The target is a secretion system C-terminal sorting domain-containing protein from unclassified Bacteroidota, or possibly one domain of it.

Target sequence: MFFVLFARSRLSYPNPSSGQVTVRYALPEAAHVEMALFDMLGRRMQELASESQSARSHRLTFDTEGLSSGMYFIHMRADDFTATQAVTIVK

Starting nanobody, numbered sequentially along the chain: QVQLVESGGGLVQAGGSLRLSCAASGRTISIFTMGWFRQAPGKEREIVGAIDLIFDKTYYADSVRGRVTISRDYAQNTVYLQMNSLKPEDTAVYYCAAGVPGGAKRVTDPDDYDYWGQGTQVTVSS

Backbone model:
């Protein structure tokens, strides 16, 4: 059973300029992971990971400072496995 | 809705080459995973290869590695399967499939694809 990608904005308030998204995922086996953020036109906005990772749960946070409000998606590839998660960025 | 139409199948002698095309309509392919599968009579449908168009990365099954290449043409909204050094055991109906982004997917699993073409017959004679 594979974990899917979970991405969520930071819930803690009161700082509205704190534009971070936390991504959580699990690898059932070690793999070379590529992960990036894309807009809805498929344009690559930001590289998030490009490295070998071990078989466990992982957590990654990225800054949305240079991004407009809107819908984006995070796409991950780990060998023959892919996962995609929509994320809404609000500024 | 997405419609997929394969073409380029036919009869070819062993050692020959064939290029299959998969023309998509309805949506652009630029964010899909596009897969090529094949099914010989009496056998289960099996992966030949796939392309993750978001990362522009390919996967090939071991049985065809080194003999096939997947390419794409965004202007024609089409993916191709170039097959070289064909063998009689490559005889099958070849299917194009498209998987929309979302959730966790394995590119080798036919159940993770949302749209399928009707198939094109490839027959390789000895």
């Amino acid at each position: 059973m594979f974990f899917v990608l979970f991405a969520r904005s930071r819930l803690s308030y009161p700082n509205p300029s704190s534009g971070q998204v936390t991504v959580r995922y699990a690898l059932p086996e070690a793999a070379h992971v590529e992960m990036a953020l894309f807009d809805m036109l498929g344009r690559r906005m930001q590289e998030l990971a490009s490295e070998s990772q071990s078989a466990r749960s992982h957590r990654l946070t990225f800054d949305t400072e240079g991004l407009s409000s809107g819908m984006y998606f995070i796409h991950m590839r780990a060998d023959d496995f892919t996962a995609t998660q929509a994320v809404t960025i609000v500024k | 809705q997405v419609q997929l139409v394969e073409s380029g199948g036919g009869l070819v002698q062993a050692g020959g080459s064939l290029r299959l095309s998969c023309a998509a309509s309805g949506r652009t392919i630029s964010i899909f995973t596009m897969g090529w599968f094949r099914q010989a009579p009496g056998k289960e449908r099996e992966i030949v290869g796939a392309i993750d168009l978001i990362f522009d990365k390919t996967y090939y099954a071991d049985s065809v590695r080194g003999r096939v290449t997947i390419s794409r043409d965004y202007a024609q909204n089409t993916v191709y399967l170039q097959m070289n050094s064909l063998k009689p055991e490559d005889t099958a109906v070849y299917y194009c499939a498209a998987g929309v982004p979302g959730g966790a997917k394995r590119v080798t699993d036919p159940d993770d694809y949302d749209y399928w073409g009707q198939g094109t017959q490839v027959t390789v004679s000895s």

All structures and effects described here are computed predictions, not experimental measurements.

## Variant 1: positions 31 and 106

Q: What happens with glutamate in place of the binder's Ile31 in CDR1 and leucine in place of Arg106 in CDR3?

A: Predicted affinity decreases sharply, and the complex can no longer be modelled reliably. Ile31 only grazes target Gly42, whereas Arg106 forms a salt bridge with target Asp80 that leucine cannot make. That loss is a plausible cause, but neither substitution is tested alone. Both are dropped.

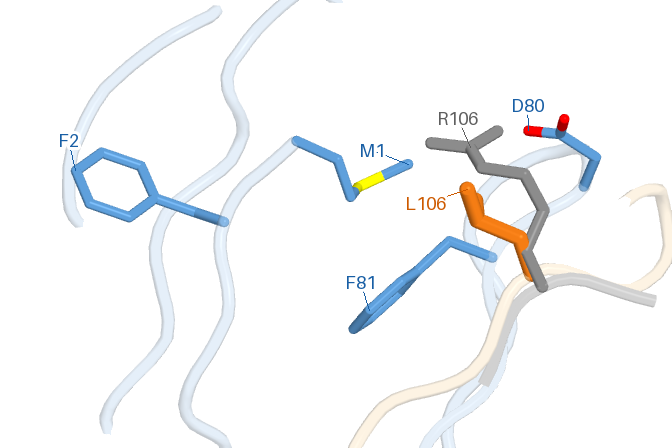
Leucine in place of Arg106 near target Asp80 and Phe81, with the old side chain gray, the new one orange and target residues blue. Dashes in these pictures mark polar contacts in a single prediction; the text follows the consensus of the predictions, so the two can differ.

## Variant 2: position 55

Q: How does the binder fare with tyrosine in place of Phe55 in CDR2?

A: There is a large decrease in predicted affinity, with no dependable binding arrangement. Phe55 nestles among target Glu34, Met35, Ala36, Phe38, Arg44, His75, Met76 and Arg77. Tyrosine adds only a hydroxyl, which suggests that the site lacks either room or a hydrogen-bond partner for it. Phenylalanine stays.

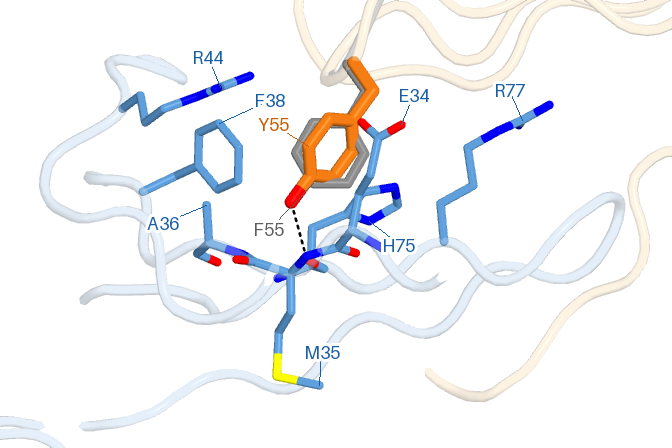
Tyrosine in place of Phe55, with target Glu34, Ala36, Phe38, His75 and Arg77.

## Variant 3: position 102

Q: What does serine in place of the binder's Gly102 in CDR3 do?

A: Predicted affinity is essentially unchanged. Serine, like glycine, only brushes target Thr84, so its hydroxyl appears to add nothing useful. The starting design remains the best design so far.

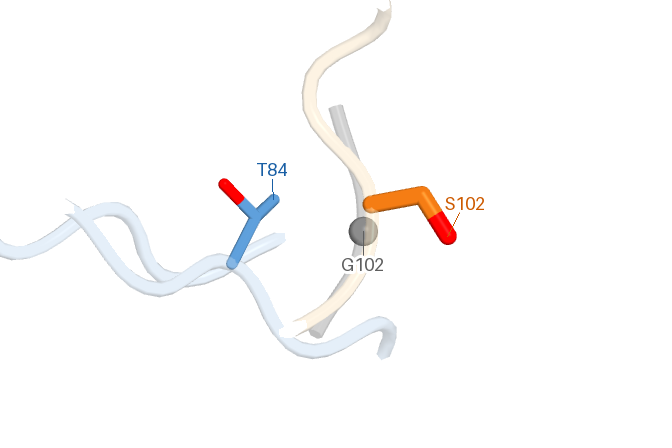
Serine in place of Gly102, beside target Thr84.

## Variant 4: position 102

Q: And threonine in place of the binder's Gly102?

A: Again predicted affinity holds steady. The branched side chain makes the same faint contact with target Thr84. This position seems to accept small polar residues without benefiting from them, and glycine is retained.

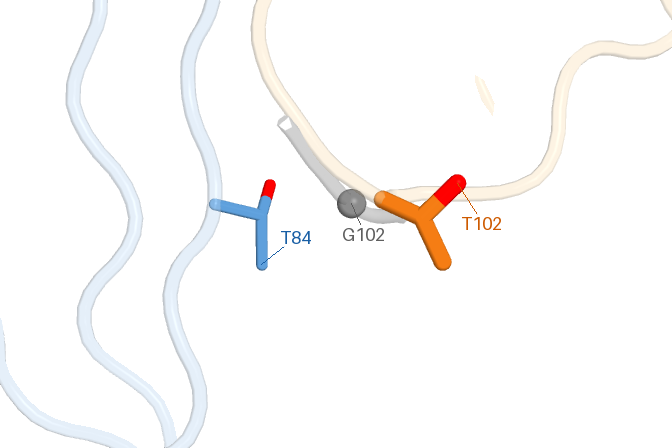
Threonine in place of Gly102, beside target Thr84.

## Variant 5: position 107

Q: What follows from isoleucine in place of the binder's Val107 in CDR3?

A: Predicted affinity increases. Valine rests against target Asp80 and forms a backbone-to-backbone hydrogen bond with it. Isoleucine keeps both interactions and also reaches target Arg77 and Thr82, while binder Lys57 shifts its packing from target Arg77 to Glu34. The extra carbon probably fills spare space without disturbing the backbone. This becomes the best design so far.

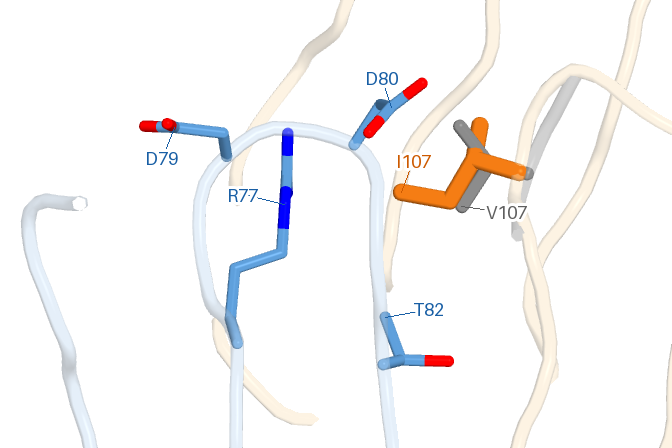
Isoleucine in place of Val107, with target Arg77, Asp80 and Thr82.

## Variant 6: position 55

Q: What is the effect of leucine in place of the binder's Phe55?

A: Predicted affinity decreases. Leucine still meets target Phe38, His75 and Arg77 but loses Glu34, Met35, Ala36, Arg44 and Met76. Elsewhere, contact with target Phe81 passes from binder Ala104 to Arg106. Hydrophobicity alone seems insufficient, since leucine covers less surface than the flat ring. The substitution is set aside.

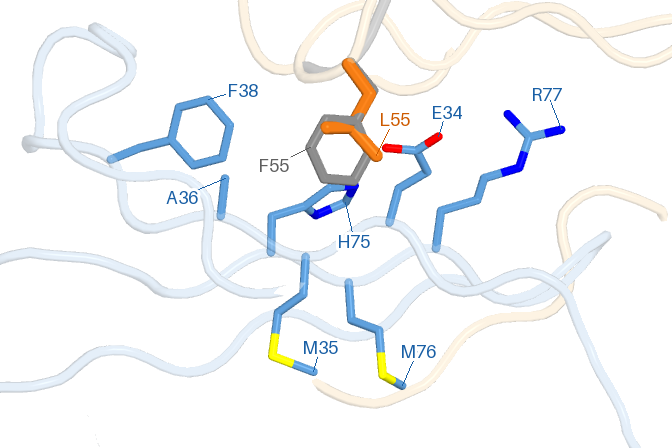
Leucine in place of Phe55, with target Glu34, Met35, Ala36, Phe38, His75 and Arg77.

## Variant 7: positions 55 and 104

Q: How does the binder respond to histidine in place of Phe55 and valine in place of Ala104 in CDR3?

A: Predicted affinity decreases steeply, and the binder's placement becomes uncertain. Histidine puts a smaller, polar ring into the broad site that Phe55 fills. Valine adds bulk where Ala104 touches target Phe81. Either could be responsible, and neither is kept.

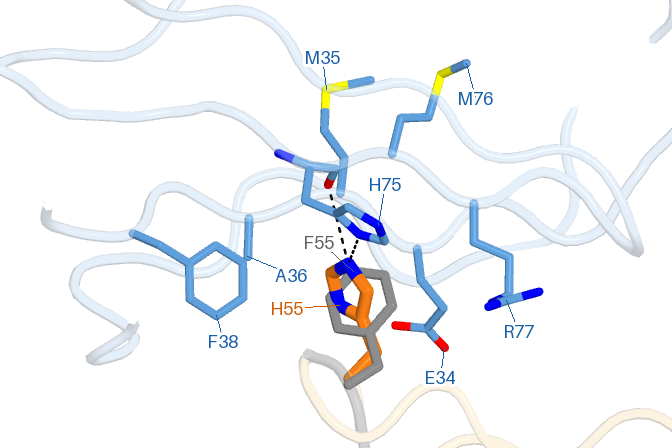
Histidine in place of Phe55, with target Glu34, Ala36, Phe38, His75 and Arg77.

## Variant 8: position 107

Q: What happens with lysine in place of the binder's Ile107?

A: A large decrease in predicted affinity follows, and no trustworthy complex emerges. Isoleucine fits against target Arg77, Asp80 and Thr82. Although lysine might seem a partner for Asp80, it would also bring positive charge near Arg77 and give up compact, branched packing, which may explain the result. Isoleucine stays.

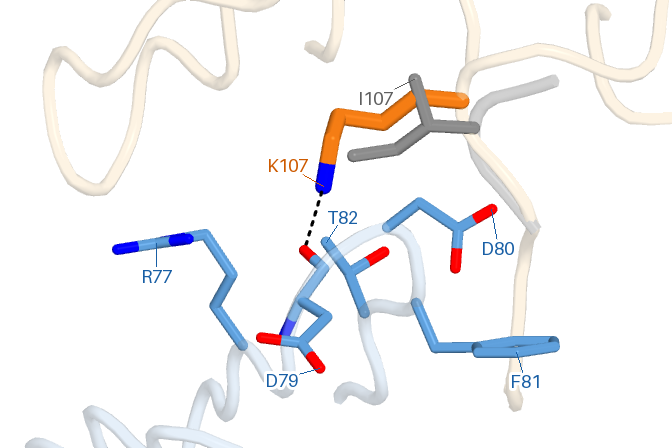
Lysine in place of Ile107, with target Arg77, Asp79, Asp80 and Thr82.

## Variant 9: position 107

Q: What about tyrosine in place of the binder's Ile107?

A: Predicted affinity decreases. Tyrosine touches target Asp80 but loses the backbone hydrogen bond to it, along with the contacts to Arg77 and Thr82. Binder Lys57 also stops packing against target Glu34. The ring is probably too bulky for a spot that suits valine and isoleucine, and it is not adopted.

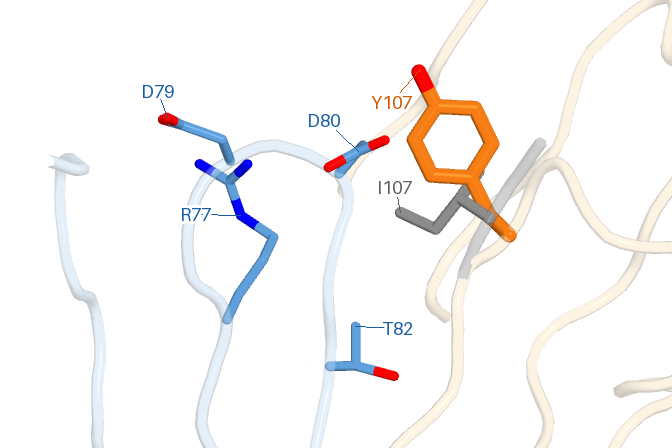
Tyrosine in place of Ile107, with target Arg77, Asp80 and Thr82.

## Variant 10: position 104

Q: What does histidine in place of the binder's Ala104 do?

A: The result is a decrease in predicted affinity. Histidine keeps alanine's contact with target Phe81, adds Ala83 and hydrogen-bonds to the backbone of target Val4. These gains do not explain the outcome, though accommodating a larger polar group may carry a cost. Alanine is retained.

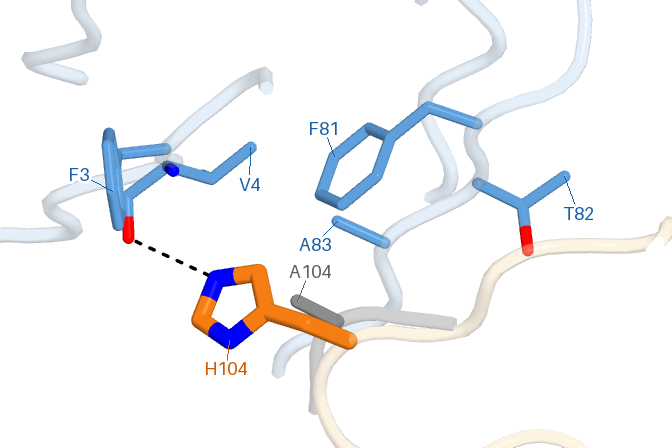
Histidine in place of Ala104, with target Val4, Phe81 and Ala83.

## Variant 11: position 99

Q: How does the binder fare with isoleucine in place of Gly99 in CDR3?

A: Predicted affinity increases greatly. Glycine has no consistent target contact, and isoleucine only skims target Thr82, but the surroundings shift. The backbone hydrogen bond to target Thr84 moves from binder Gly103 to Gly102, and binder Asp52 settles against target Arg77. Binder Tyr59 and Ala104 lose their contacts with target Asp80 and Phe81, respectively.

So light a touch hardly explains the gain. Replacing flexible glycine with a branched residue may instead steady the loop in a favorable shape. This is now the best design so far.

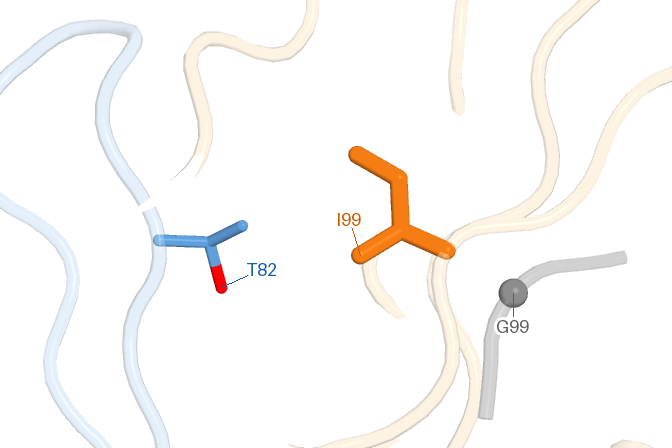
Isoleucine in place of Gly99, near target Thr82.

## Variant 12: positions 54 and 105

Q: What follows from arginine in place of both the binder's Ile54 in CDR2 and Lys105 in CDR3?

A: Predicted affinity stays about level. Arg54 keeps isoleucine's contacts with target Phe38 and His75 but loses Phe73. Arg105 preserves the hydrogen bond to target Thr82, which joins the two backbones and needs no particular side chain. The pair is not carried forward.

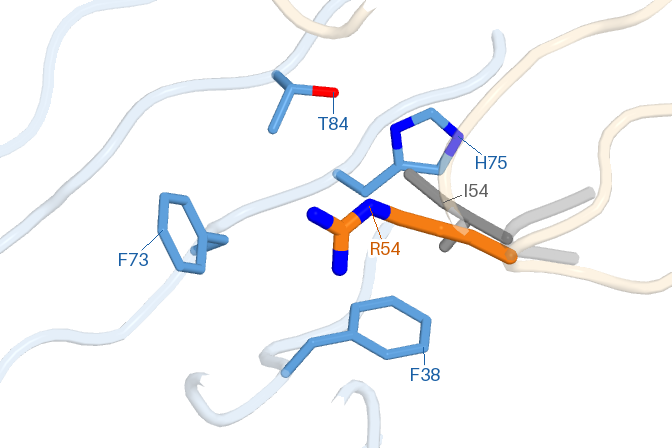
Arginine in place of Ile54, with target Phe38, Phe73 and His75.

## Variant 13: positions 105 and 106

Q: What is the effect of tyrosine in place of the binder's Lys105 and lysine in place of Arg106?

A: Predicted affinity decreases drastically, leaving no credible model of the complex. Lys105 bonds to target Thr82 through the backbone, while Arg106 lies against target Asp80 and Phe81 and forms a salt bridge with Asp80. Lysine keeps the charge but lacks arginine's flat, hydrogen-bonding end group, and tyrosine might distort the backbone pairing. The two effects cannot be separated, and both substitutions are dropped.

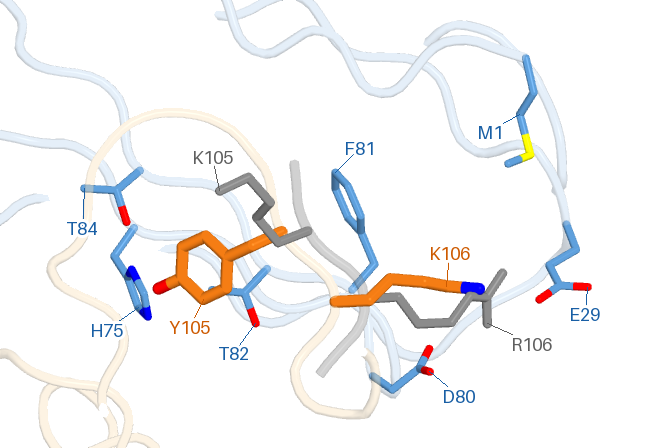
Tyrosine in place of Lys105 and lysine in place of Arg106, with target Asp80, Phe81 and Thr82.

## Variant 14: positions 29 and 54

Q: What happens with serine in place of the binder's Ile29 in CDR1 and arginine in place of Ile54?

A: Predicted affinity increases. Ile29 has no lasting target contact, and serine just grazes target Met40. Arg54 again keeps target Phe38 and His75 while giving up Phe73. Binder Phe32 now lies against target Phe73, His75 and Thr84, although binder Thr108 loses a hydrogen bond to target Asp80.

A rearranged CDR1 that brings Phe32 into play could explain the gain, but neither substitution is isolated. Both enter the best design so far.

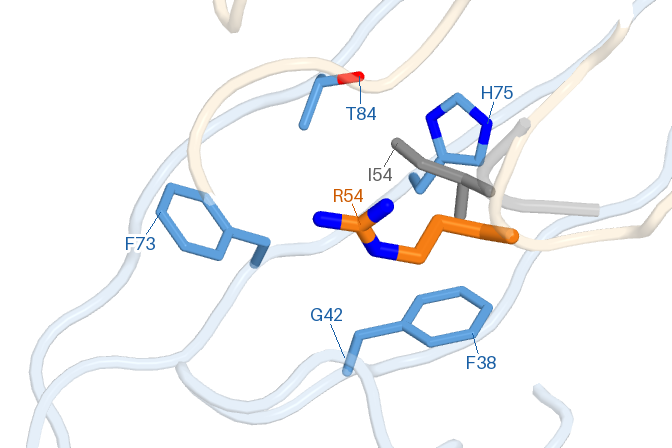
Arginine in place of Ile54, with target Phe38, Gly42, Phe73, His75 and Thr84.

## Variant 15: position 29

Q: What does lysine in place of the binder's Ser29 do?

A: Predicted affinity hardly moves. Lysine keeps the faint contact with target Met40 and also brushes Leu41. The position seems to lie at the rim, where short and long polar side chains both fit. Serine remains.

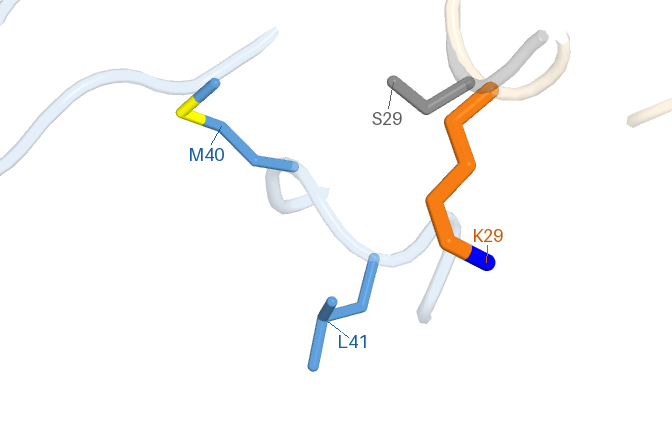
Lysine in place of Ser29, with target Met40 and Leu41.

## Variant 16: positions 55 and 106

Q: How does the binder respond to tryptophan in place of Phe55 and glutamine in place of Arg106?

A: The decrease in predicted affinity is large. Tryptophan keeps much of the ring's site and touches target Met76, but loses Ala36 and Arg44. Neutral glutamine retains target Phe81 without the salt bridge to Asp80. Binder Asp52 also loses its salt bridge with target Arg77, and binder Lys57 moves from target Glu34 toward the like-charged Arg77. Disrupted charge pairing probably contributes, though neither substitution can be singled out. Both are discarded.

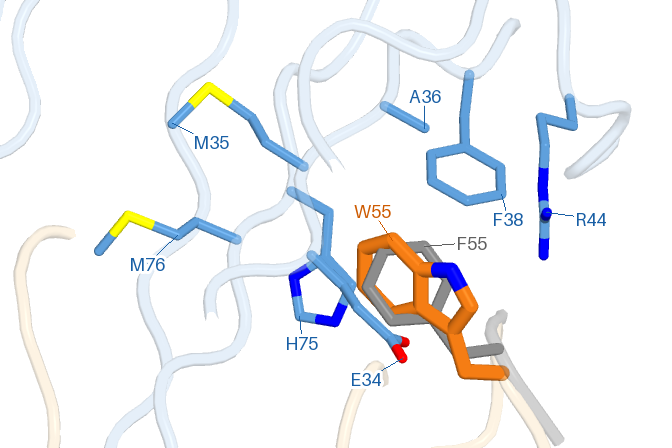
Tryptophan in place of Phe55, with target Glu34, Ala36, Phe38, Arg44 and His75.

## Variant 17: positions 32 and 104

Q: What follows from tryptophan in place of the binder's Phe32 in CDR1 and aspartate in place of Ala104?

A: Predicted affinity decreases. Trp32 keeps target Phe73 and His75 but trades Thr84 for Phe38. Position 104 shifts from target Phe3 to Phe81, putting a charge beside a nonpolar ring.

Binder Arg54 and Lys57 gain hydrogen bonds to target Gly42 and Arg77, respectively. However, binder Asp52 loses its salt bridge to target Arg77, and binder Gly102 its backbone bond to target Thr84. These losses may outweigh the gains, and the pair is not kept.

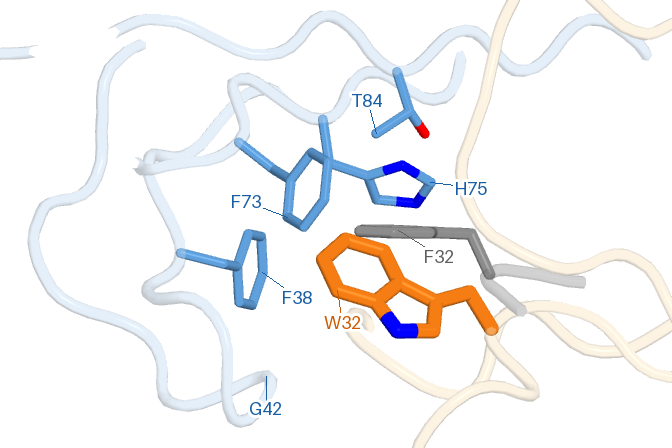
Tryptophan in place of Phe32, with target Phe38, Phe73, His75 and Thr84.

## Variant 18: position 54

Q: What is the effect of glycine in place of the binder's Arg54?

A: Predicted affinity is much the same. The side-chain contacts with target Phe38 and His75 vanish, but the glycine backbone hydrogen-bonds to target Arg44. Binder Ser29, Ser30 and Phe32 gain contacts with target Met40, Phe73 and Phe38, respectively, while binder Asp52 and Lys57 lose some packing. CDR1 appears to compensate for the missing side chain. Arginine is retained.

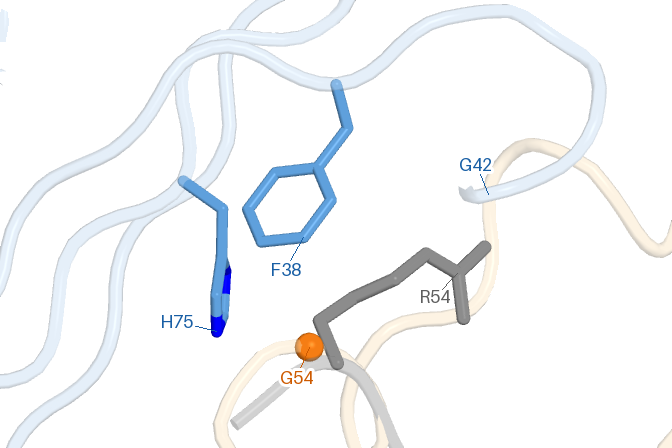
Glycine in place of Arg54, with target Phe38, Gly42 and His75.

## Variant 19: positions 32 and 55

Q: What happens with tyrosine in place of the binder's Phe32 and leucine in place of Phe55?

A: Predicted affinity decreases. Tyr32 keeps target His75 and Thr84 but loses Phe73, and Leu55 loses target Met35, Ala36 and Arg44. The salt bridge from binder Asp52 to target Arg77 also disappears, as does binder Arg54's contact with target His75. Leucine alone lowers predicted affinity in variant 6, so tyrosine's share is unclear. Neither is kept.

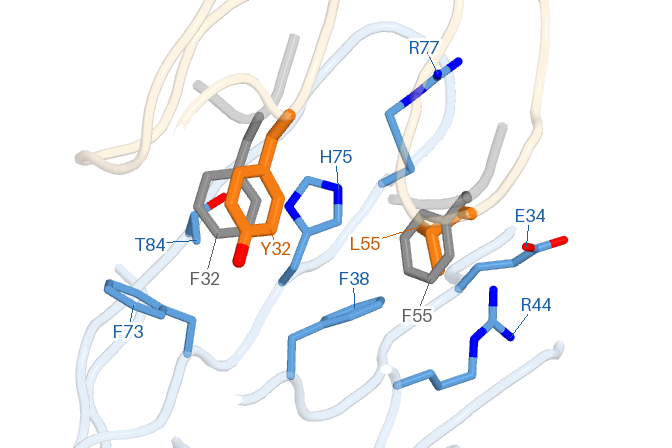
Tyrosine in place of Phe32 and leucine in place of Phe55, with target Phe38, Phe73, His75, Arg77 and Thr84.

## What the predictions favor

The best design overall is variant 14, with serine in place of Ile29, arginine in place of Ile54, isoleucine in place of Gly99 and isoleucine in place of Val107. Its interface is modelled with confidence, and its predicted affinity is far above that of the starting design.

Final sequence: QVQLVESGGGLVQAGGSLRLSCAASGRTSSIFTMGWFRQAPGKEREIVGAIDLRFDKTYYADSVRGRVTISRDYAQNTVYLQMNSLKPEDTAVYYCAAIVPGGAKRITDPDDYDYWGQGTQVTVSS

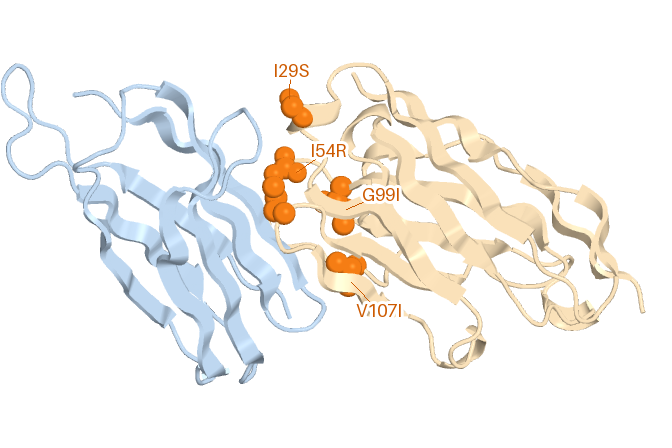
The final complex, with the target pale blue, the binder pale orange and side chains that differ from the start shown as orange spheres.

On the target's strand surface around Phe38, Phe73 and His75, the predictions favor plain phenyl rings. Binder Phe55 is the clearest case, since every variant that replaces it fares worse. Phe32 covers the neighboring patch, though its replacements are tested only in pairs.

Along target Asp80, Thr82 and Thr84, they favor backbone pairing with binder positions 107, 105 and 102, respectively. Isoleucine suits position 107, and at position 99 it gives the largest predicted gain, perhaps by shaping CDR3.

The favored charge pairs join binder Asp52, Lys57 and Arg106 to target Arg77, Glu34 and Asp80, respectively, with Asp52 also hydrogen-bonding to target His75. Every variant lacking Arg106 does much worse, although each carries a second substitution. Binder positions 29, 54 and 102 are more forgiving.

The predictions argue against a smaller, larger or more polar residue at binder position 55, lysine or tyrosine at 107, and probably anything bulkier than alanine at 104. They also caution against gaining new contacts at the expense of the existing backbone bonds and salt bridges.